The starting design was an 86-residue helical minibinder set against an MmcQ/YjbR family DNA-binding protein from Leuconostoc gelidum. All structures and binding outcomes here were predicted by a model, and none was measured.

Target sequence: MINQAITARIKHLQDFGNSLPHAKVYFRDDWKTIYFDLSGKMFGLMSPTASETSIITLKGDPESNVELREIYSDITAGYYANKKHWNAIKLSTSELSDQEIEKMIAYSYKLVYKNLPLYVRQAFTASD

Starting binder: GEEEVRELEEMVEAAEVTLEHRRMTGEAEEVRALAESIREQVIEKAERVYRRVRDPALRRRVLELLREFLEFLAELLEAVDEAEAQ

Structure prediction before any mutation:
């Protein structure tokens, strides 16, 4: 079933996000979305339930985000221009594989990781 | 200080992205309810930061962030209303 496939994708991408060092991917009840968190900083959001409108929203470089939207019909921007770093990907997509979405999750994580304060990043390596 | 204002900036960005995400996927009434809840959370955080920060430039930045966020909300809710009316 389409909804079963999307449900499986949601779980898979949540598990992938949780496999990233120090990341926490969980349902945020007050904001009603699956929240991709790295030390209090958001690197993604995902619809908690499967439907034709379910999406994952991820951070990327503004120029890359524009290029991706030109290539993939299943990738869209937000309504407001000041969100150039964020793209939304339809989870019903057949244009993008799970592996391609995973690469985008990892890239979003990397962008946020690079901008963490030095003392936070040092604490990560110390706890390893 | 500056770290508290940066935390507010990041909260405002996360709130705006979340609301846009939910507007793409949710029903109008759900988006309105979430917008009201998030508005209260952002205002509360901005007030706490404003009370703790002494630097006049940082205090002005807090007020600017709050103003920008409230303008975003007004535009978002107008778009929700327009889409529902169609």
């Amino acid at each position: 079933m389409i909804n079963q496939a999307i449900t499986a994708r949601i779980k898979h991408l949540q598990d992938f996000g949780n496999s990233l060092p120090h990341a926490k991917v969980y349902f945020r009840d007050d904001w009603k979305t699956i929240y991709f968190d790295l030390s209090g900083k958001m690197f993604g959001l995902m619809s908690p339930t499967a439907s034709e409108t379910s999406i994952i929203t991820l951070k990327g470089d503004p120029e890359s985000n524009v290029e991706l939207r030109e290539i993939y019909s299943d990738i869209t921007a937000g309504y407001y221009a000041n969100k150039k770093h964020w793209n939304a990907i339809k989870l019903s997509t057949s244009e993008l594989s799970d592996q391609e979405i995973e690469k985008m999750i990892a890239y979003s994580y990397k962008l946020v990781y690079k901008n963490l304060p030095l003392y936070v990043r040092q604490a990560f390596t110390a706890s390893d | 200080g500056e770290e508290e204002v940066r935390e507010l900036e990041e909260m405002v960005e996360a709130a705006e992205v979340t609301l846009e995400h939910r507007r793409m996927t949710g029903e109008a009434e759900e988006v309105r309810a979430l917008a009201e809840s998030i508005r209260e959370q952002v205002i509360e955080k901005a007030e706490r930061v404003y009370r703790r920060v002494r630097d006049p430039a940082l205090r002005r930045r807090v007020l600017e962030l709050l103003r920008e966020f409230l303008e975003f909300l007004a535009e978002l809710l107008e778009a929700v209303d327009e889409a529902e009316a169609q």

The binder's first helix lay across the target's strands, with Val17, His21 and Met24 against a largely hydrophobic surface that included the target's Met42, Leu45, Ile55 and Trp86. The first and second helices both met the target's Trp31, in a loop, while Phe72 of the third helix reached its Tyr80, in another.

## Trial 1: position 75

Glu75→Asp shortened a third-helix side chain that grazed the target's Tyr80. The predicted grip on the target stayed as it was. Asp75 made a backbone hydrogen bond to Tyr80, with no evident benefit, and the start remained the working design.

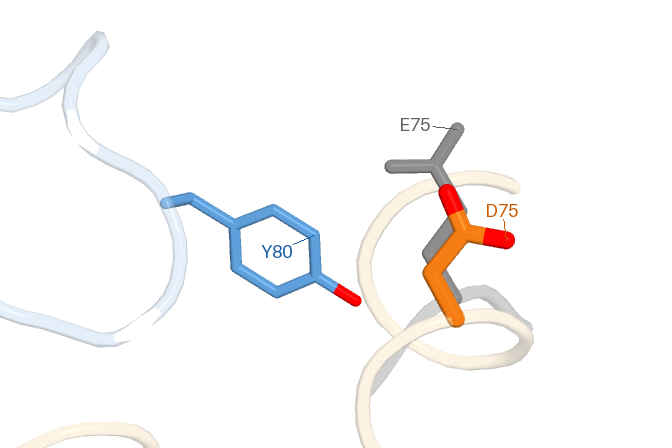
Glu75→Asp beside the target's Tyr80, with the old side chain gray, the new one orange and target residues blue. Only one of the repeated predictions is pictured each time, with dashes for its possible hydrogen bonds; only those that persist from model to model count as bonds in the text.

## Trial 2: position 34

Leu34→Ala trimmed a second-helix residue resting against the target's Trp31. For this variant, binding probably persisted unchanged. Ala34 lost the contact, but the binder's Arg22 engaged the target's Thr33 and Trp31 backbone, perhaps compensating. Leu34 stayed.

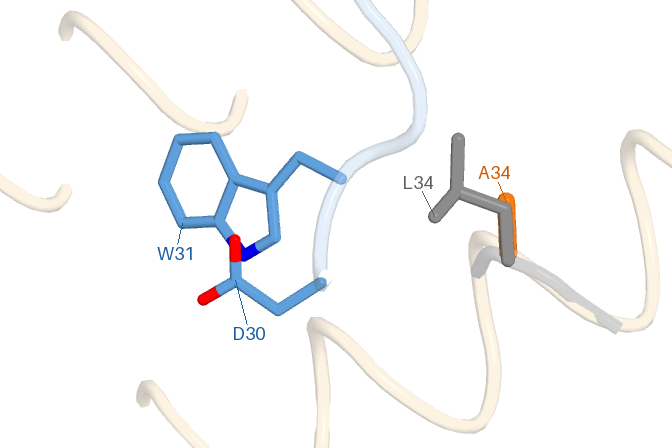
Leu34→Ala near the target's Asp30 and Trp31.

## Trial 3: position 11

Met11→Phe replaced a first-helix residue that only brushed the target's Trp31. Predicted binding improved. Phe11 settled against the indole, probably because a rigid aromatic ring offers it a broader face than a flexible methionine does. This became the working design.

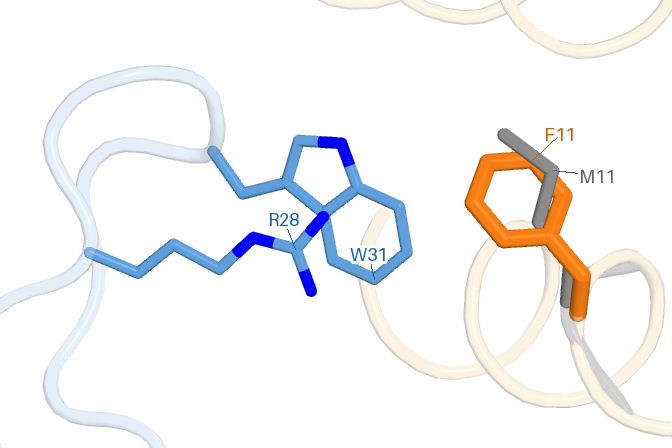
Met11→Phe with the target's Arg28 and Trp31.

## Trial 4: position 10

Glu10→Asn removed a first-helix charge that formed a salt bridge with the target's Lys41. In terms of predicted binding, this was an improvement on the working design, and it was kept.

Asn10 hydrogen-bonded to Lys41, while the binder's Glu13 took over the salt bridge. The binder's Glu3 and Ala14 also reached the target's Tyr119 and Tyr35, respectively. Removing one of two neighbouring acids may have let the helix seat better.

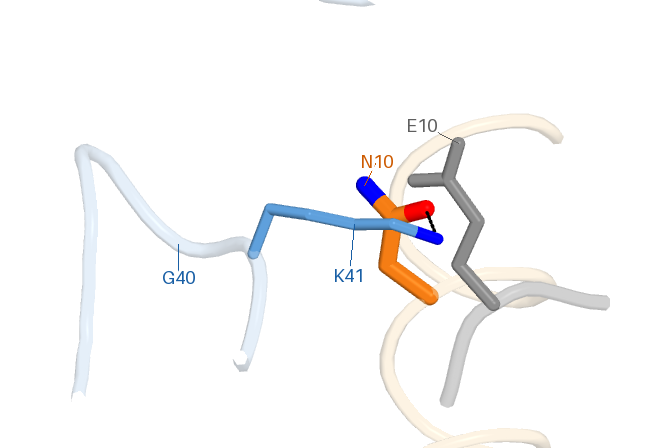
Glu10→Asn beside the target's Gly40 and Lys41.

## Trial 5: positions 3, 21, 24 and 38

The binder was altered by Glu3→Met/His21→Gln/Met24→Trp/Ile38→His. Glu3 had hydrogen-bonded to the target's Tyr119, and His21 to its Thr57 while lying against Leu45, Met46 and Ile55. Met24 had covered the target's Ile55 and Ala88, and Ile38 its Trp31. The modelled grip loosened greatly, and the changes were dropped.

Met3 and His38 kept their partners, but Gln21 lost Met46, and Trp24 gave up both of methionine's contacts, merely skimming the target's Thr53 and Ala77. Tryptophan may have been too bulky there, though no change was isolated.

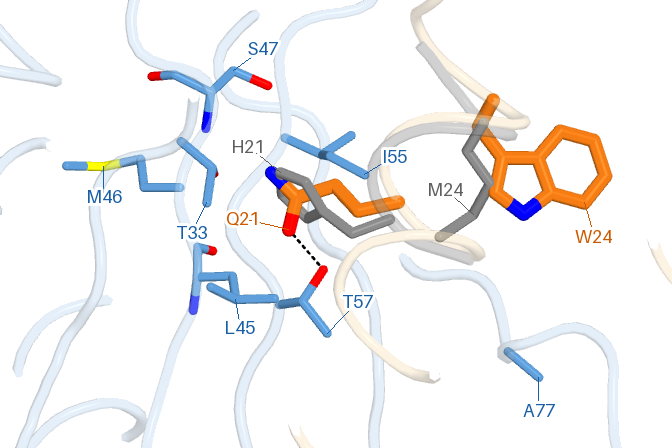
His21→Gln/Met24→Trp among target residues including Leu45, Met46, Ile55 and Thr57.

## Trial 6: positions 3, 18, 24 and 37

Next came Glu3→Asp/Thr18→Ala/Met24→Gln/Ser37→Val. Glu3 had bonded to the target's Tyr119, Thr18 had touched its Trp31 and Met24 its Ile55 and Ala88, while Ser37 had no steady partner. For this variant, binding probably improved, and it became the working design.

Ala18 still met Trp31, and Gln24 stayed against Ile55 while hydrogen-bonding to the target's Thr76. Asp3 and Val37 only grazed the target. The binder's Arg22 added hydrogen bonds to the target's Thr33 and Lys32 backbone, and Glu13 a salt bridge to its Lys59. A smaller residue at 18 might have let the helix sit closer, but the credit belongs to the set.

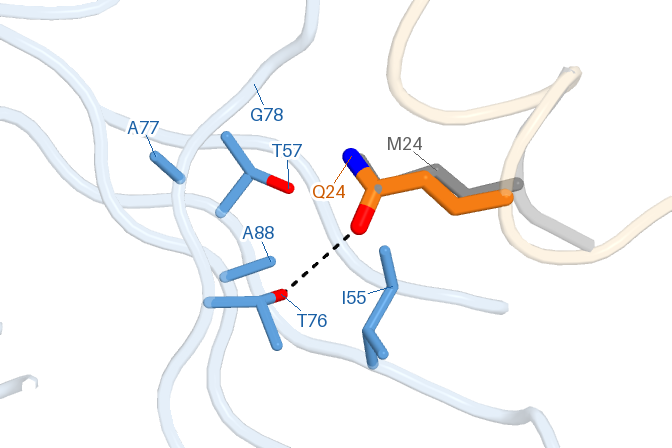
Met24→Gln among target residues including Ile55, Thr76 and Ala88.

## Trial 7: positions 13, 18, 41 and 75

The changes were Glu13→Asn/Ala18→Ile/Gln41→Glu/Glu75→Leu. Glu13 had made polar contacts with the target's Lys41, Lys59 and Trp86, and Ala18 had touched its Trp31. Gln41 had hydrogen-bonded to the target's Asp30 and Trp31, while Glu75 brushed its Tyr80. Predicted binding worsened sharply, and nothing was kept.

Asn13 and Glu41 had no steady partners. Leu75 leaned on Tyr80, and Ile18 spread across the target's Trp31, Thr33 and Leu45, but the binder's Phe11 lost Trp31. Crowding at 18 and an acid near Asp30 are both plausible causes.

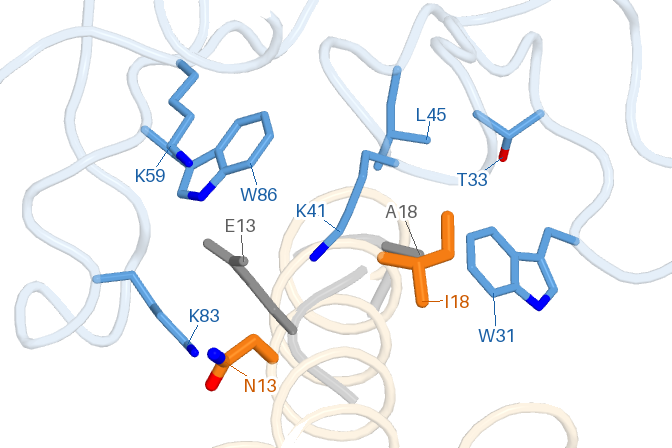
Ala18→Ile/Glu13→Asn with target residues including Trp31, Lys41, Lys59 and Trp86.

## Trial 8: positions 11, 18, 41 and 75

Phe11→Tyr/Ala18→Ser/Gln41→Phe/Glu75→Gln changed three residues that met the target's Trp31 and one that skimmed its Tyr80. In terms of predicted binding, this was a long step backward, and it was discarded.

Tyr11 and Ser18 still touched Trp31, and Gln75 remained marginal. Phe41 could not make glutamine's hydrogen bonds to the target's Asp30 and Trp31, and the binder's Arg22 and Gln24 also lost hydrogen bonds. This trial and the previous one both altered positions 18 and 41, casting suspicion on them without separating their effects.

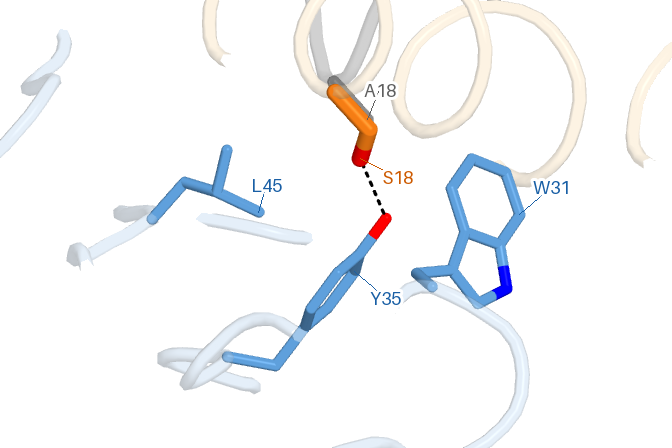
Ala18→Ser with the target's Trp31, Tyr35 and Leu45.

## Trial 9: position 76

The binder was altered by Leu76→Phe, at a third-helix position with no lasting target contact. Its predicted grip stayed as it was. Phe76 reached the target's Tyr80, but extra contact at this edge apparently added little, and Leu76 was retained.

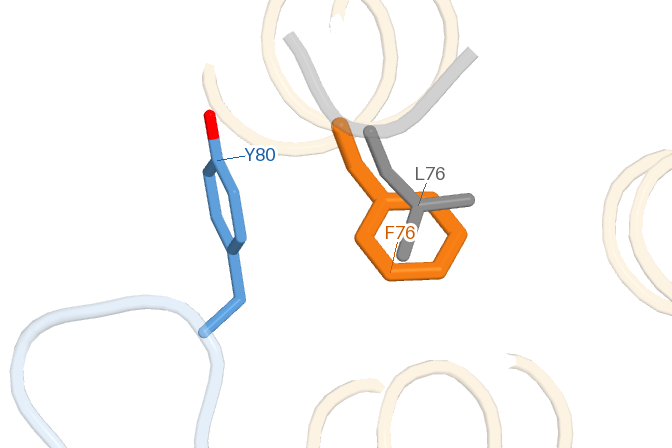
Leu76→Phe beside the target's Tyr80.

## Trial 10: positions 17, 20, 22 and 24

Val17→Gly/Glu20→Met/Arg22→Ser/Gln24→His ran along the first helix. Val17 had rested on the target's Met42 and Trp86, and Glu20 on its Gly78 and Tyr79, bonding to the latter's backbone. Arg22 had bonded to the target's Trp31, Lys32 and Thr33, and Gln24 had met its Ile55 and Thr76. For this variant, binding probably deteriorated, and it was set aside.

Gly17 only brushed the target's Leu45, and Ser22 held nothing. Met20 lay against the target's Tyr79 and Tyr80, and His24 against Ile55, both without the old hydrogen bonds. Lost packing, lost polar contacts and glycine's poor helix propensity could all have contributed.

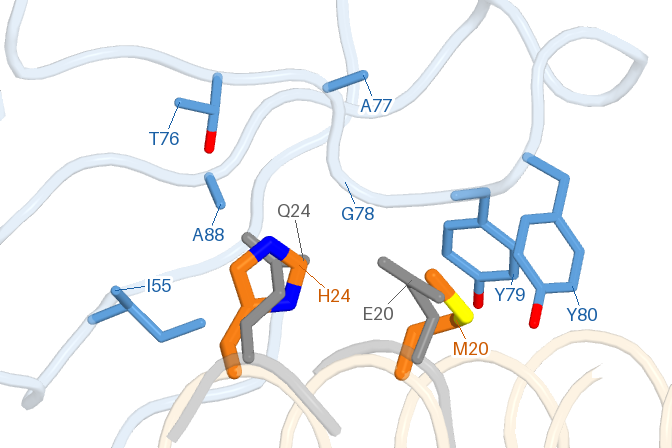
Gln24→His/Glu20→Met near target residues including Ile55, Thr76, Tyr79 and Tyr80.

## Trial 11: position 13

Glu13→Pro removed the carboxylate that engaged the target's Lys41, Lys59 and Trp86. Predicted binding held. Pro13 made no steady contact, so those polar links seem to have been dispensable, perhaps because they barely repaid the cost of shedding water. The contacts do not explain why proline was tolerated within a helix. Glu13 stayed.

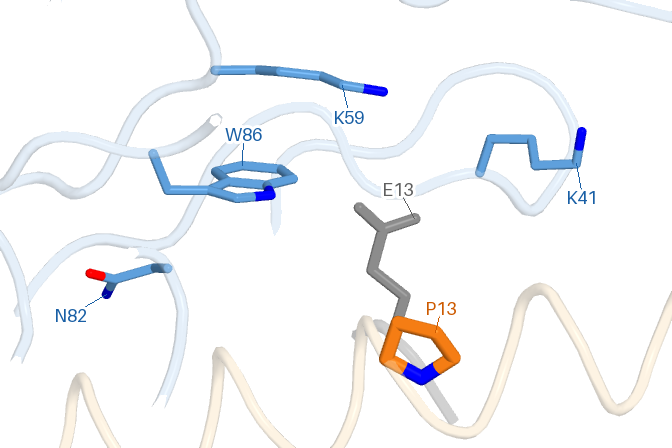
Glu13→Pro near the target's Lys41, Lys59, Asn82 and Trp86.

## Trial 12: positions 13, 20, 72 and 75

Glu13→Gln/Glu20→Arg/Phe72→Leu/Glu75→Asp altered the same carboxylate along with three residues facing the target's Gly78–Tyr80 loop. Glu20 had met Gly78 and Tyr79, Phe72 had rested on Tyr80, and Glu75 had grazed it. In terms of predicted binding, this was a large step backward, and it was not kept.

The model could not place the variant reliably, so its contacts are unknown. Single changes at 13 and 75 had been tolerated, which points tentatively to the charge reversal at 20, to Leu72, or to the combination.

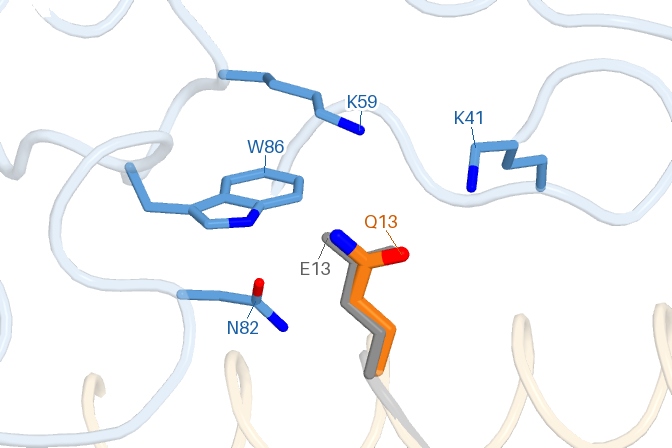
Glu13→Gln, laid onto the working design's pose, near the target's Lys41, Lys59 and Trp86.

## Trial 13: position 72

The binder was altered by Phe72→Met, replacing the ring that lay against the target's Tyr80. Its modelled grip was unchanged. Met72 kept the contact and the binder's Leu76 joined in, suggesting that Tyr80 did not require an aromatic partner. Phe72 remained.

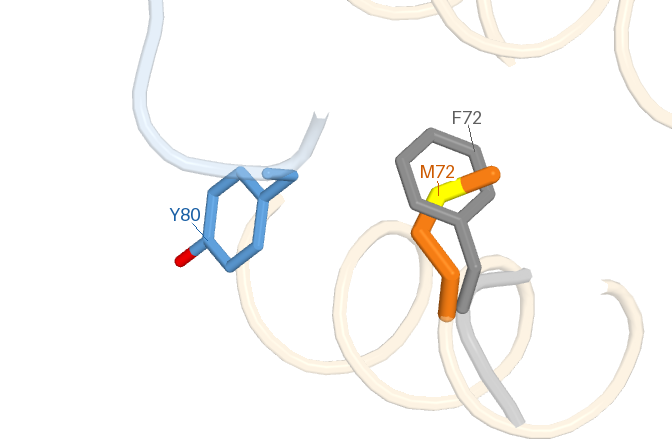
Phe72→Met beside the target's Tyr80.

## Trial 14: position 17

Val17→Tyr enlarged the side chain lying against the target's Met42 and Trp86. For this variant, binding probably deteriorated, so valine stayed.

Tyr17 kept both partners, but the binder's Glu13 lost the target's Lys59 and Trp86, and Gln24 lost its Thr76. Those links had also vanished harmlessly with Pro13, so they were probably symptoms here, with the large ring disturbing the helix's fit.

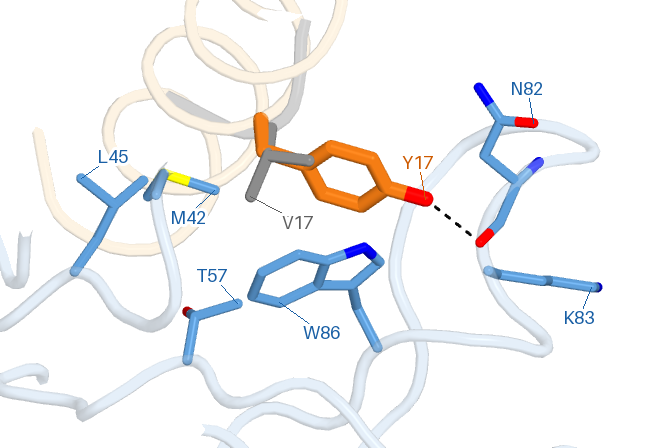
Val17→Tyr among target residues including Met42, Leu45 and Trp86.

## Trial 15: position 25

Thr25→Ala trimmed a first-helix residue that touched the target's Ile55 and made a backbone hydrogen bond to its Thr53. Predicted binding held. Alanine preserved both interactions, so the hydroxyl was apparently unnecessary. The change was not carried forward.

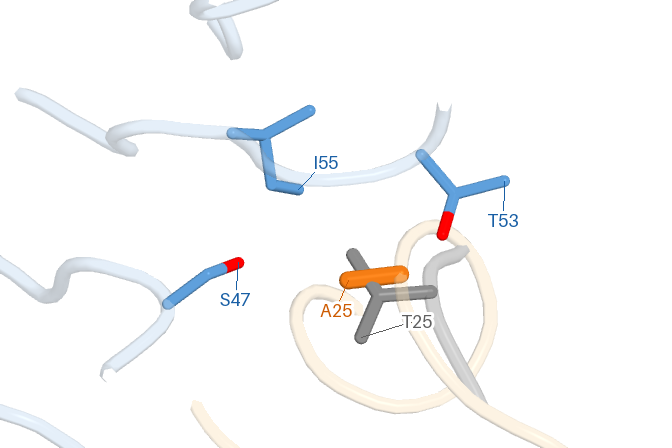
Thr25→Ala with the target's Ser47, Thr53 and Ile55.

## Trial 16: position 10

Asn10→Leu replaced the amide that hydrogen-bonded to the target's Lys41. In terms of predicted binding, this was neither a gain nor a loss, and Asn10 stayed. Leu10 lay against the lysine without a hydrogen bond. The earlier gain at this position may therefore have come more from removing glutamate than from adding an amide.

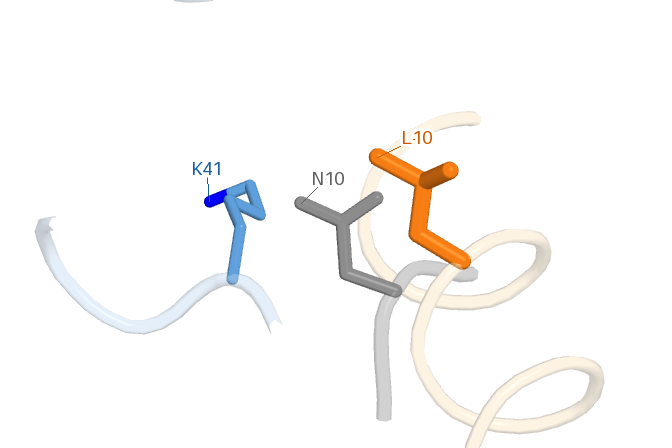
Asn10→Leu beside the target's Lys41.

## Trial 17: position 24

Gln24→Met restored the original residue where glutamine had touched the target's Ile55 and bonded to its Thr76. The predicted grip stayed as it was, and Gln24 remained. Met24 traded the hydrogen bond for contact with the target's Ala88. Either slender side chain seemed to fit, so glutamine alone is unlikely to explain the gain in trial 6.

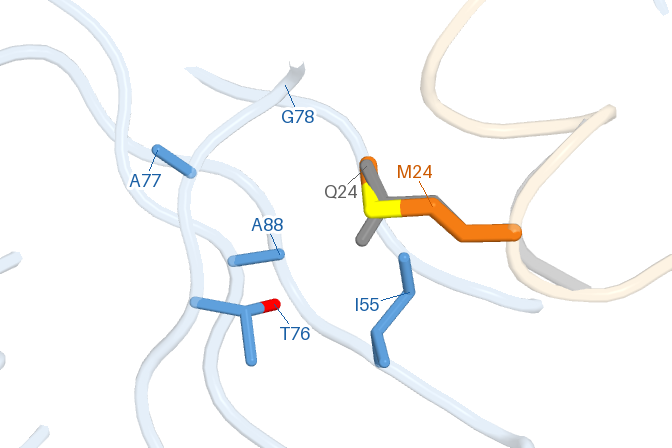
Gln24→Met among target residues including Ile55, Thr76 and Ala88.

## The final design

The best design was the one from trial 6, carrying Glu3→Asp/Glu10→Asn/Met11→Phe/Thr18→Ala/Met24→Gln/Ser37→Val. It was predicted to bind far better than the start, with a confidently modelled interface.

Final binder: GEDEVRELENFVEAAEVALEHRRQTGEAEEVRALAEVIREQVIEKAERVYRRVRDPALRRRVLELLREFLEFLAELLEAVDEAEAQ

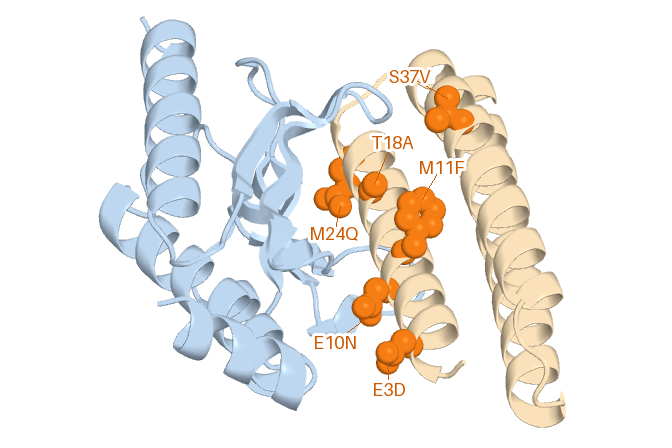
The whole final complex, with the target pale blue, the binder pale orange and side chains that differ from the start as orange spheres.

## What this target wants

The predictions favor a first helix fitted closely across the target's strands, with its Trp31 enclosed by nonpolar side chains. The clearest single gains came from phenylalanine at binder position 11, against Trp31, and from replacing glutamate at 10, beside the target's Lys41, where asparagine and leucine served about equally. Position 17 favored compact valine over tyrosine against the target's Met42 and Trp86, and position 24 accepted glutamine or methionine over its Ile55.

Grouped changes give weaker support for keeping the binder's Ala18 small, His21 on the strands, Glu20 at the target's Tyr79 backbone, and Arg22 and Gln41 hydrogen-bonded to the region around its Trp31. Binder positions 13, 25, 34, 72, 75 and 76 each tolerated a single change, and added contact with the target's Tyr80 brought no predicted gain. The things to avoid are bulk at 17 and, less certainly, bulk at 18 or 24, glycine at 17, arginine at 20 and the loss of glutamine at 41.